# Mutating a nanobody against a TfoX N-terminal domain protein

The target is a TfoX N-terminal domain-containing protein from Actinomycetes: MTARVAPDPAQAELLDRLRSALEDRHPREVRMFGGISFMIDGRMIAAARRHGELLLRIDPANSERLLGEPFAQPARMGPSRTMERSWIAVNPEGLTGQRLIEWLAQALSFHAAQASLREQHSPVEQ

The starting nanobody is: QVQLQESGGGLVQPGGSLRLSCSASGSIFSDADLGWYRQALGKQRELVANIDTDGNIDYIDSVKGRFTISRDNAKNMVYLQMNSLKPEDTAVYFCNALIAKNGDLGNVKQYWGQGTQVTVSS

In silico complex, binder last:
Amino acid sequence: MTARVAPDPAQAELLDRLRSALEDRHPREVRMFGGISFMIDGRMIAAARRHGELLLRIDPANSERLLGEPFAQPARMGPSRTMERSWIAVNPEGLTGQRLIEWLAQALSFHAAQASLREQHSPVEQ
Amino acid sequence: QVQLQESGGGLVQPGGSLRLSCSASGSIFSDADLGWYRQALGKQRELVANIDTDGNIDYIDSVKGRFTISRDNAKNMVYLQMNSLKPEDTAVYFCNALIAKNGDLGNVKQYWGQGTQVTVSS
Repeated sequence: MTARVAPDPAQAELLDRLRSALEDRHPREVRMFGGISFMIDGRMIAAARRHGELLLRIDPANSERLLGEPFAQPARMGPSRTMERSWIAVNPEGLTGQRLIEWLAQALSFHAAQASLREQHSPVEQ
Repeated sequence: QVQLQESGGGLVQPGGSLRLSCSASGSIFSDADLGWYRQALGKQRELVANIDTDGNIDYIDSVKGRFTISRDNAKNMVYLQMNSLKPEDTAVYFCNALIAKNGDLGNVKQYWGQGTQVTVSS
């Protein structure tokens, strides 16, 4: 089954850019929560939301600094909920030129750090 | 834990209408991305309509203008009003919910109902 719902032009453009930027990581694309999410190792790295909004997961230790960037805001899920500190949304105006790649570097760095921690913390018996 | 239950399917003539309902037990739907999928015999399950937590709605092209999805978060209900039904709409229809546990998109659970049969035949 091919997707029959066409994304808006800004979302389509962001999708193309994310596909190019992440192609060497072989991400899985999953429709969820109004957007197309890019999954690596079963974890969401970034998503292209409606109207070209980028959603990405970053190190919450850097949240305050990153939210100081232009066009960045805390991510929301629905009208009544702000997502936890590791999630940032960036408007299309903040993604011009190299800015998209710079944002993705934040998400990929956090992903790599989390994967490393997961491998070091083997489940304890019991 | 969430359990979904569909109802409202049946046999209907072309041009007819049906209203599908899906009720949930457990979690509150306000945090859920809700949808209706369908699966015709011998085919893959396909999206029909989706309504997200902000109330934004998507339909596949073949049902636009004929089907309407809606949600009632207070009652944990999602609906699919199906008008101008065609034989190609014949399928088992499934309710779907995606719920981000504690608002964490790293912990999304997907729930399916057991399905309700819709048959459009003269």

The site consists mostly of strands and loops. It mixes positively charged arginines, such as target R4, R31, R57 and R81, with nonpolar side chains, such as target F33, M44, M77 and W87. All structures and binding outcomes here come from calculation, not experiment.

Numbering is sequential along each chain. Target residues are labelled as such, and the rest belong to the nanobody, whose binding loops are CDR1, CDR2 and CDR3. Each variant is built on the running best and compared with it.

## The three binding loops

The first variant, D33->H/G103->E, is predicted to bind more weakly than the start. It removes an acid from CDR1 and puts one in place of a flexible CDR3 glycine. Neither design can be placed reliably on the target, so contacts cannot explain the difference.

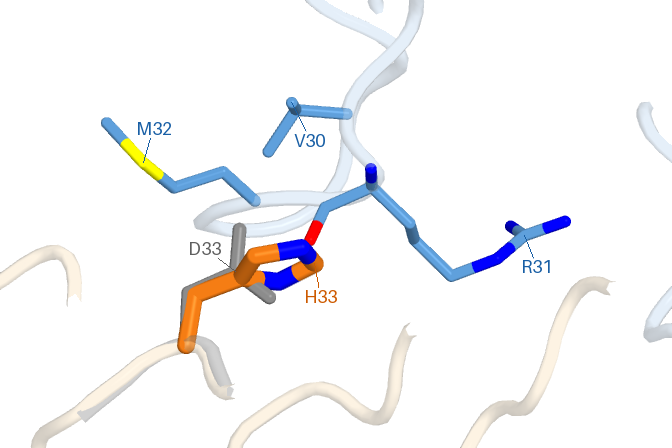
D33->H near target V30, R31 and M32, with the old binder laid onto the new pose, the old side chain gray, the new one orange and target residues blue. Only one of the repeated predictions is pictured each time, with dashes for its possible hydrogen bonds; the text goes by what most predictions agree on, which may be fewer bonds.

The calculation also disfavors D58->E/Y59->F/G103->I. In CDR2 an acid lengthens and a ring loses its hydroxyl, while CDR3 gains a branched side chain. The binding geometry is again uncertain. Both variants so far replace G103, but neither isolates it.

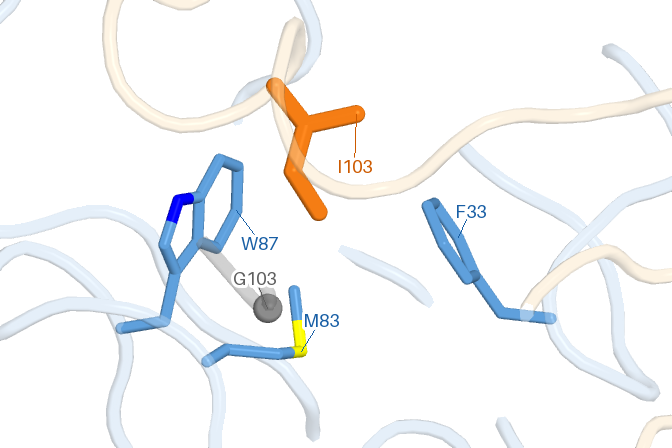
G103->I near target F33, M83 and W87, with the old binder laid onto the new pose.

Alone, D58->E leaves predicted binding about the same. The model does now locate this CDR2 side chain, lying against target R31 and forming a salt bridge, a close pairing of opposite charges. That brings no clear gain, so the start remains the running best.

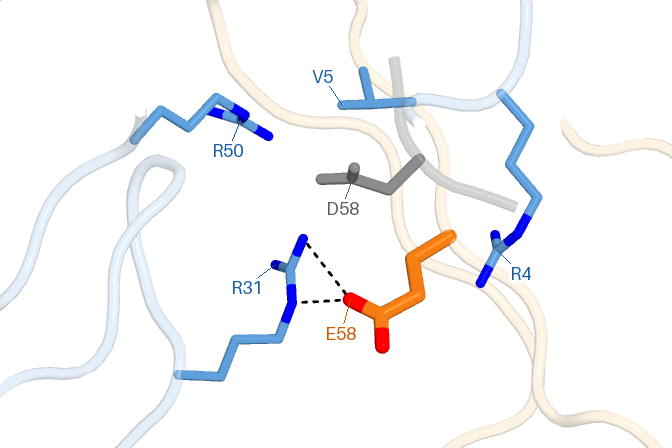
D58->E with target R4, V5, R31 and R50.

D58->E/L98->R/G106->D is predicted to bind more tightly. Where the start has no dependable contacts, E58 in CDR2 rests against target R4 and V5 and makes salt bridges with target R4 and R31. In CDR3, R98 hydrogen-bonds to the backbone of target R31 and touches target M32. D106 lies against target R43, pairs with the charges of target R43 and R57, and hydrogen-bonds to the backbone of target M44.

Acids plausibly suit this arginine-rich surface, though no single mutation can take the credit. All three carry forward in the new running best.

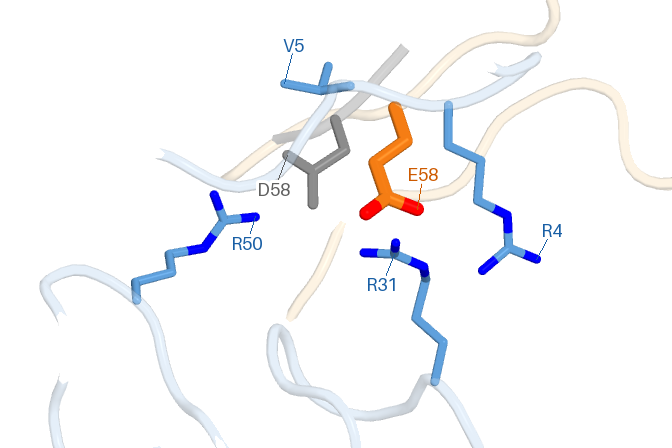
D58->E in the triple variant, beside target R4, V5, R31 and R50.

## Around the edges of the site

I28->T makes no appreciable difference to the prediction. Neither isoleucine nor the smaller, more polar threonine holds a lasting contact from this CDR1 position, which probably explains the indifference. The mutation is set aside.

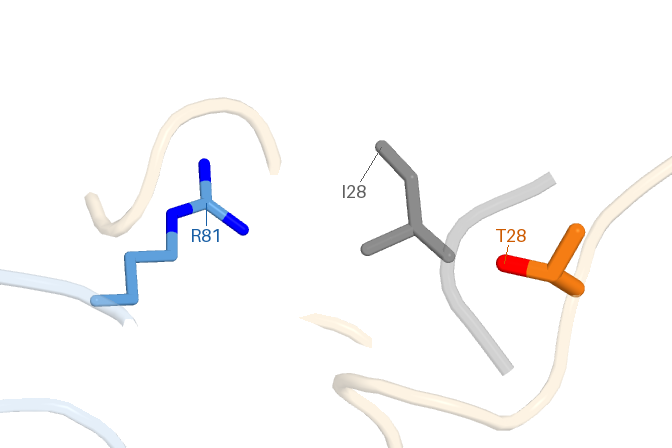
I28->T shown with target R81.

With S30->D/I99->F, expected binding again stays level. In CDR1, D30 gains a salt bridge to target R81 where serine has no stable partner. In CDR3, F99 only grazes target F33, as isoleucine does. An exposed charge pair may barely repay the cost of shedding water, and neither mutation is kept.

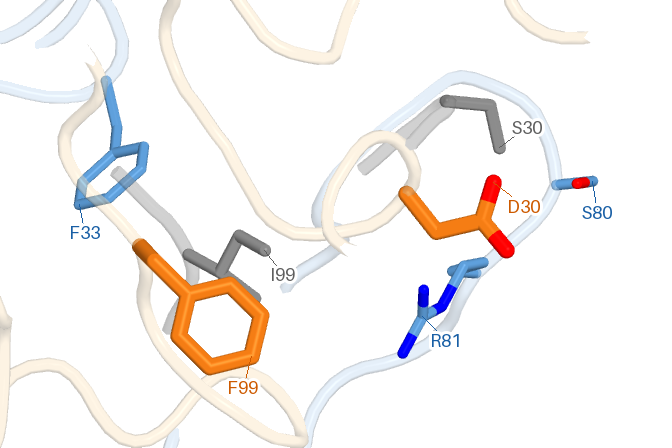
S30->D/I99->F with target F33, S80 and R81.

N56->Y/D104->E is neither favored nor disfavored by the calculation. The larger Y56 in CDR2 keeps asparagine's contact with target R50 and also reaches target V5. In CDR3, however, E104 gives up the salt bridge from D104 to target R57, and R98 stops touching target M32. Gains and losses may cancel, and the running best stands.

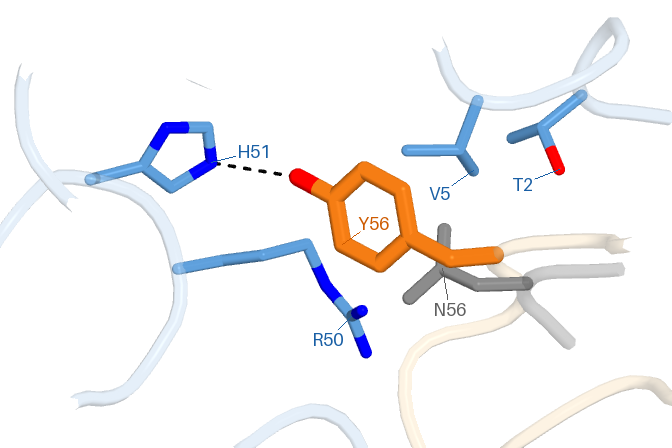
N56->Y among target T2, V5, R50 and H51.

## CDR3 positions 105 and 106

D31->G/D52->E/L105->D is expected to be a far weaker binder. In the running best, D31 in CDR1 hydrogen-bonds to target S80, D52 in CDR2 forms a salt bridge with target R50, and L105 in CDR3 nestles among target F33, M44, M77, M83 and W87. The variant has no trustworthy placement. Burying a charge in that nonpolar patch is a likely penalty, although the other mutations may contribute.

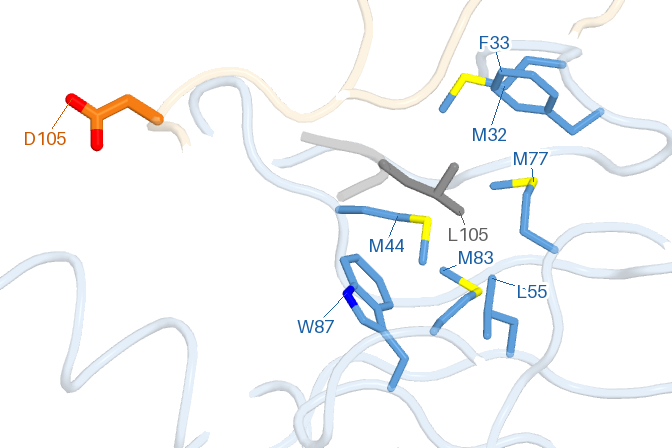
L105->D near target F33, M44, M77, M83 and W87, with the variant laid onto the earlier design's pose.

By the model, I28->D/L105->N is less likely to bind. Its position on the target is uncertain too. Because I28 in CDR1 has no regular contact to lose, suspicion falls on asparagine, whose polar amide seems a poor substitute for leucine against methionines and aromatic rings. An effect of the new charge at 28 cannot be excluded.

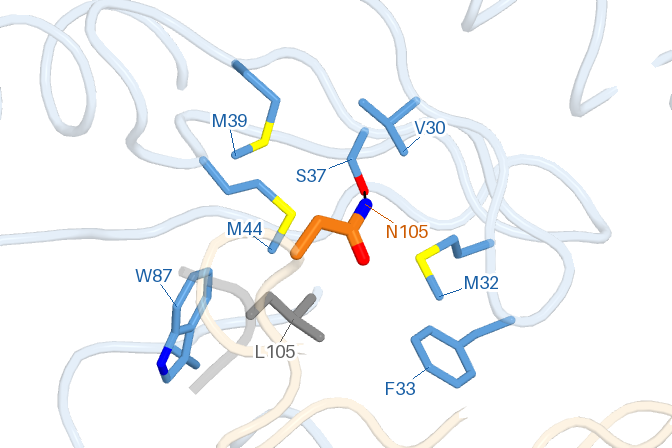
L105->N with target M32, F33, M39, M44 and W87.

E58->D/L105->P/D106->G is expected to hurt. It shortens the CDR2 acid that reaches target R4 and R31, replaces the leucine in the nonpolar patch, and removes the side chain paired with target R43 and R57. The model no longer settles on a binding geometry, and the cost cannot be divided among the mutations.

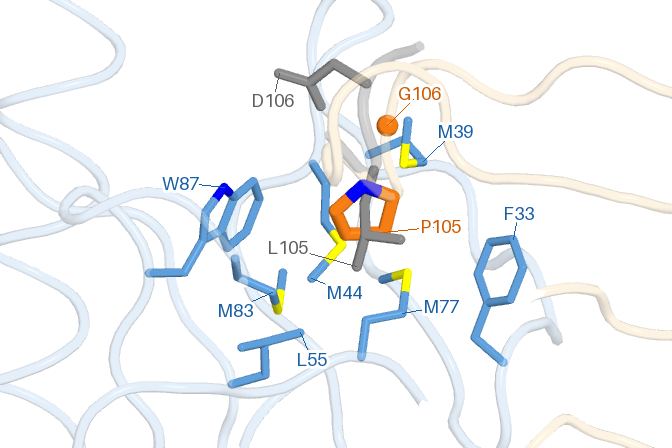
L105->P/D106->G near target F33, M44, M77, M83 and W87.

For I28->S/D106->N, predicted binding is essentially unchanged. Position 28 in CDR1 still has no steady partner. N106 loses aspartate's salt bridges but stays against target R43 and keeps the hydrogen bond to the backbone of target M44. Shape and hydrogen bonding may therefore matter more here than charge. The running best is still D58->E/L98->R/G106->D.

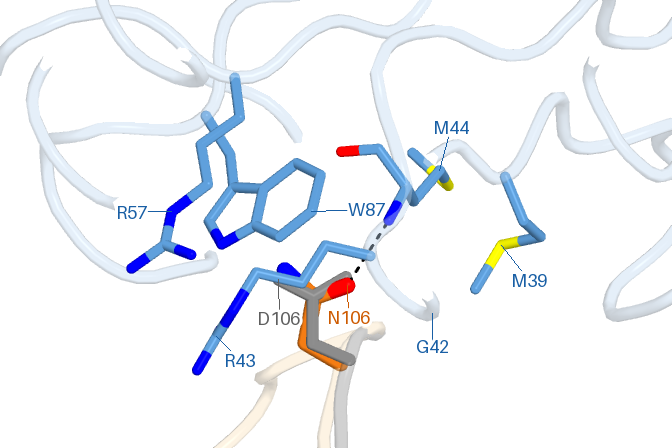
D106->N beside target R43, M44 and R57.

## CDR2 and the facing target loops

D54->W is predicted to bind much more tightly. Aspartate at this CDR2 position only brushes target G78 and P79, whereas tryptophan lies along target R76, M77, G78 and P79 and hydrogen-bonds to the backbone of target F33. Its neighbors gain as well: T53 now touches target F33 and hydrogen-bonds to the backbone of target M77, while N56 hydrogen-bonds to target R50.

Here the gain belongs to one mutation. The broad indole ring probably covers loop surface that a small acid cannot, helping to seat the rest of CDR2. W54 joins the running best.

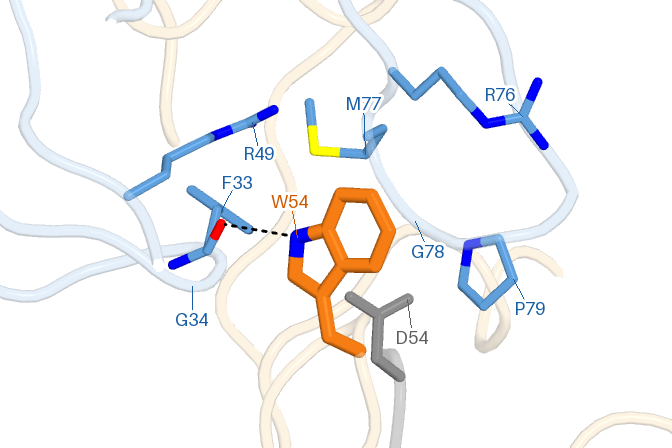
D54->W with target F33, R76, M77, G78 and P79.

On this new background, N56->G/D106->N is expected neither to help nor to hurt. Glycine drops the CDR2 asparagine's contacts with target R50, but W54 now touches that arginine and D52 meets target G34, perhaps compensating. In CDR3, N106 holds on to target R43 and M44, while positions 104 and 106 lose their salt bridges to target R57. Neither mutation carries forward.

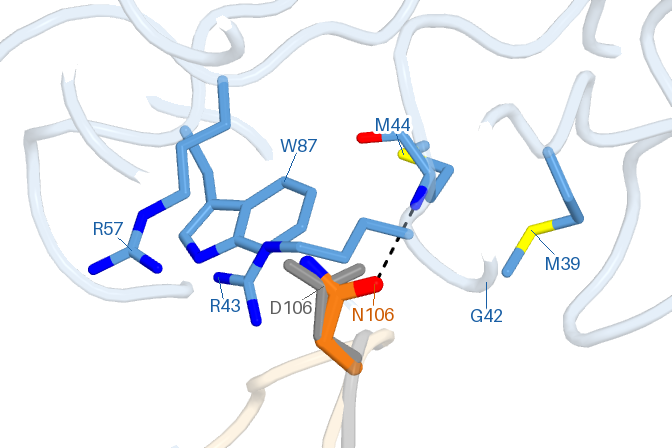
D106->N shown with target G42, R43, M44 and R57.

## The acids of CDR1 and CDR3

The calculation strongly disfavors D33->Y/D106->E. In the running best, D33 in CDR1 sits against target F33 and hydrogen-bonds to its backbone, while D106 in CDR3 engages target R43, M44 and R57. The variant cannot be positioned with confidence. A bulky tyrosine may disrupt the close approach to the backbone, but the longer acid at 106 could also matter.

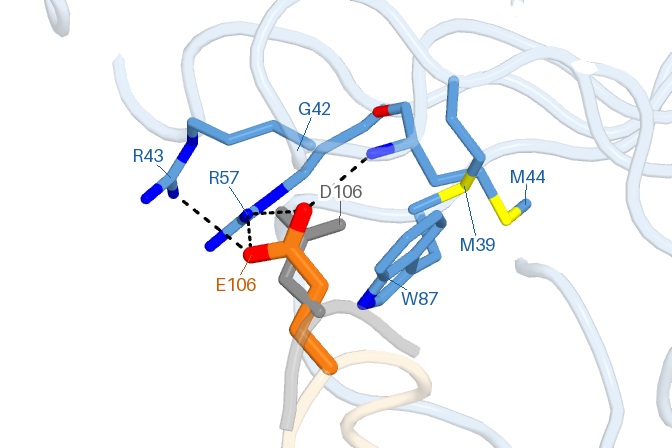
D106->E near target R43, M44, R57 and W87.

D33->N is far less likely to bind, by the model. Although asparagine is nearly the same size as aspartate, the defined CDR1 contact with target F33 gives way to an uncertain placement of the whole nanobody. The carboxylate itself seems important, perhaps as a strong hydrogen-bond acceptor, and tyrosine lacks it too. The same swap is tolerated at 106, so how conservative a mutation is depends on its surroundings.

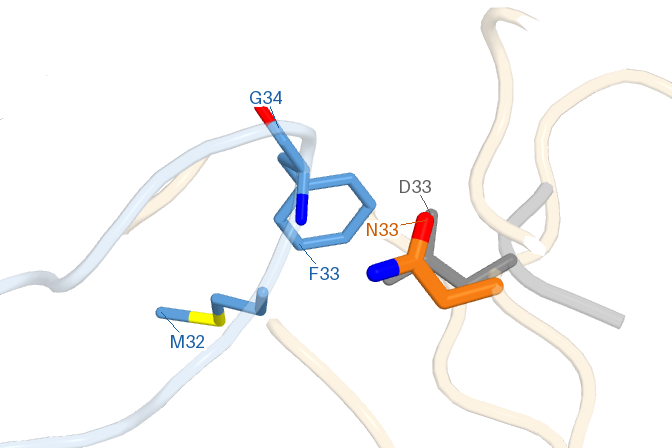
D33->N beside target M32, F33 and G34.

D31->M/D106->E is expected to be a weaker binder. In the running best, D31 in CDR1 forms a salt bridge with target R81; methionine still touches that arginine but cannot pair with its charge. E106 keeps aspartate's contacts and also leans against target R57, while T53 loses its hydrogen bond to target M77 and W54 loses contact with the same residue. The missing CDR1 charge, a shift caused by the longer glutamate, or both could be responsible.

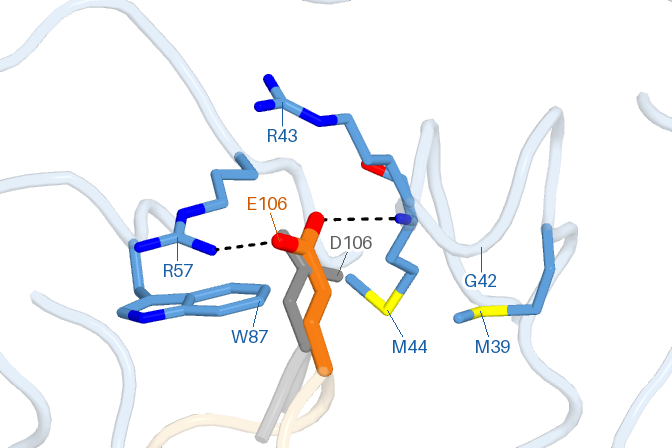
D106->E with target M39, R43, M44 and R57.

## Around target F33 and M77

T53->V/L105->P/D106->N is predicted to bind about as tightly as the running best, which stays in place. Valine in CDR2 keeps threonine's packing against target F33 and M77, loses its backbone hydrogen bond and adds target G78. In CDR3, proline meets the same nonpolar residues as leucine, so it need not be the cause of the earlier loss with E58->D/L105->P/D106->G.

N106 retains its hydrogen bond and rests against target R43 and M44. However, the salt bridges to target R57 disappear, D104 approaches the like-charged target E84, and W54 parts from target M77.

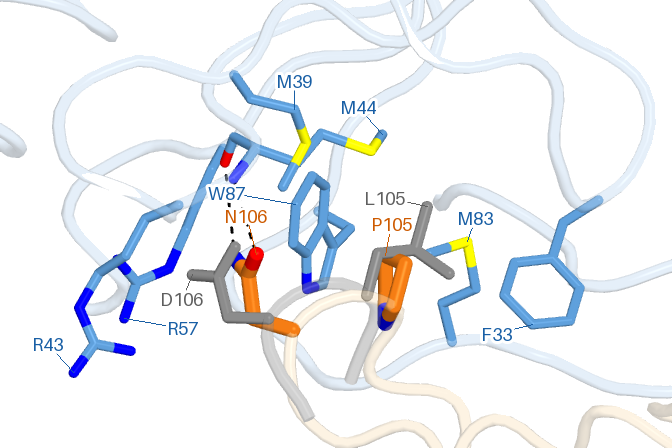
L105->P/D106->N among target F33, R43, M44, R57, M83 and W87.

T53->V/I57->L is favored by the calculation. V53 again trades the hydrogen bond to target M77 for nonpolar contact across target F33, M77 and G78. Further along CDR2, L57 reaches target T2, where isoleucine has no consistent contact. The added packing apparently outweighs the loss of W54's contact with target M77 and N56's hydrogen bond to target R50. Neither mutation is tested alone, so they share the credit, and both are kept.

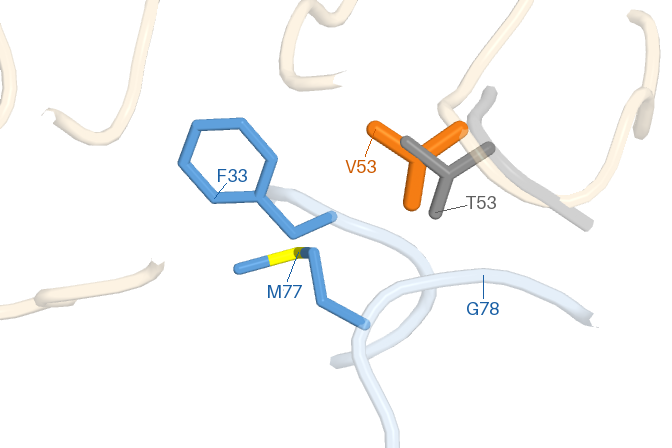
T53->V with target F33, M77 and G78.

## The whole interface

The best design overall carries T53->V/D54->W/I57->L/D58->E/L98->R/G106->D. It is predicted to bind far more tightly than the start, with moderate confidence in the modelled interface.

Its sequence is: QVQLQESGGGLVQPGGSLRLSCSASGSIFSDADLGWYRQALGKQRELVANIDVWGNLEYIDSVKGRFTISRDNAKNMVYLQMNSLKPEDTAVYFCNARIAKNGDLDNVKQYWGQGTQVTVSS

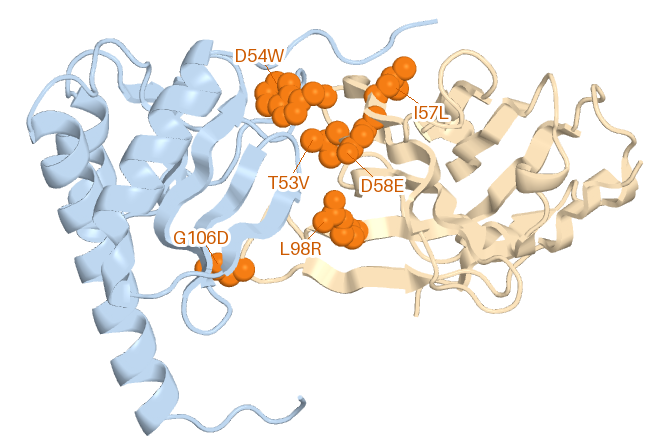
The whole final complex, with the target pale blue, the binder pale orange and side chains that differ from the start as orange spheres.

The predictions favor a nonpolar center built around target F33, which V53, A100, L105 and V108 all touch. Beside it they favor tryptophan at 54, the clearest single gain, lying along the loop from target R76 to P79. Position 105 appears to need a nonpolar side chain: leucine fits, and proline is tolerated in one combination. Position 33 calls for aspartate, hydrogen-bonded to the backbone of target F33.

Around that center, the favored design pairs acids with arginines: D31 with target R81, E58 with target R4, and D104 and D106 with target R57. R98 bonds to the backbone of target R31, and L57 adds packing near the target's N-terminus. At 106, a short side chain that hydrogen-bonds to the backbone of target M44, whether aspartate or asparagine, seems sufficient.

The calculations argue against replacing D33 and, on the less direct evidence of combined mutations, against polar residues at 105, removing the acid at 31 or lengthening the one at 106. They give little reason to pursue position 28 or to expect tighter binding from an extra salt bridge alone.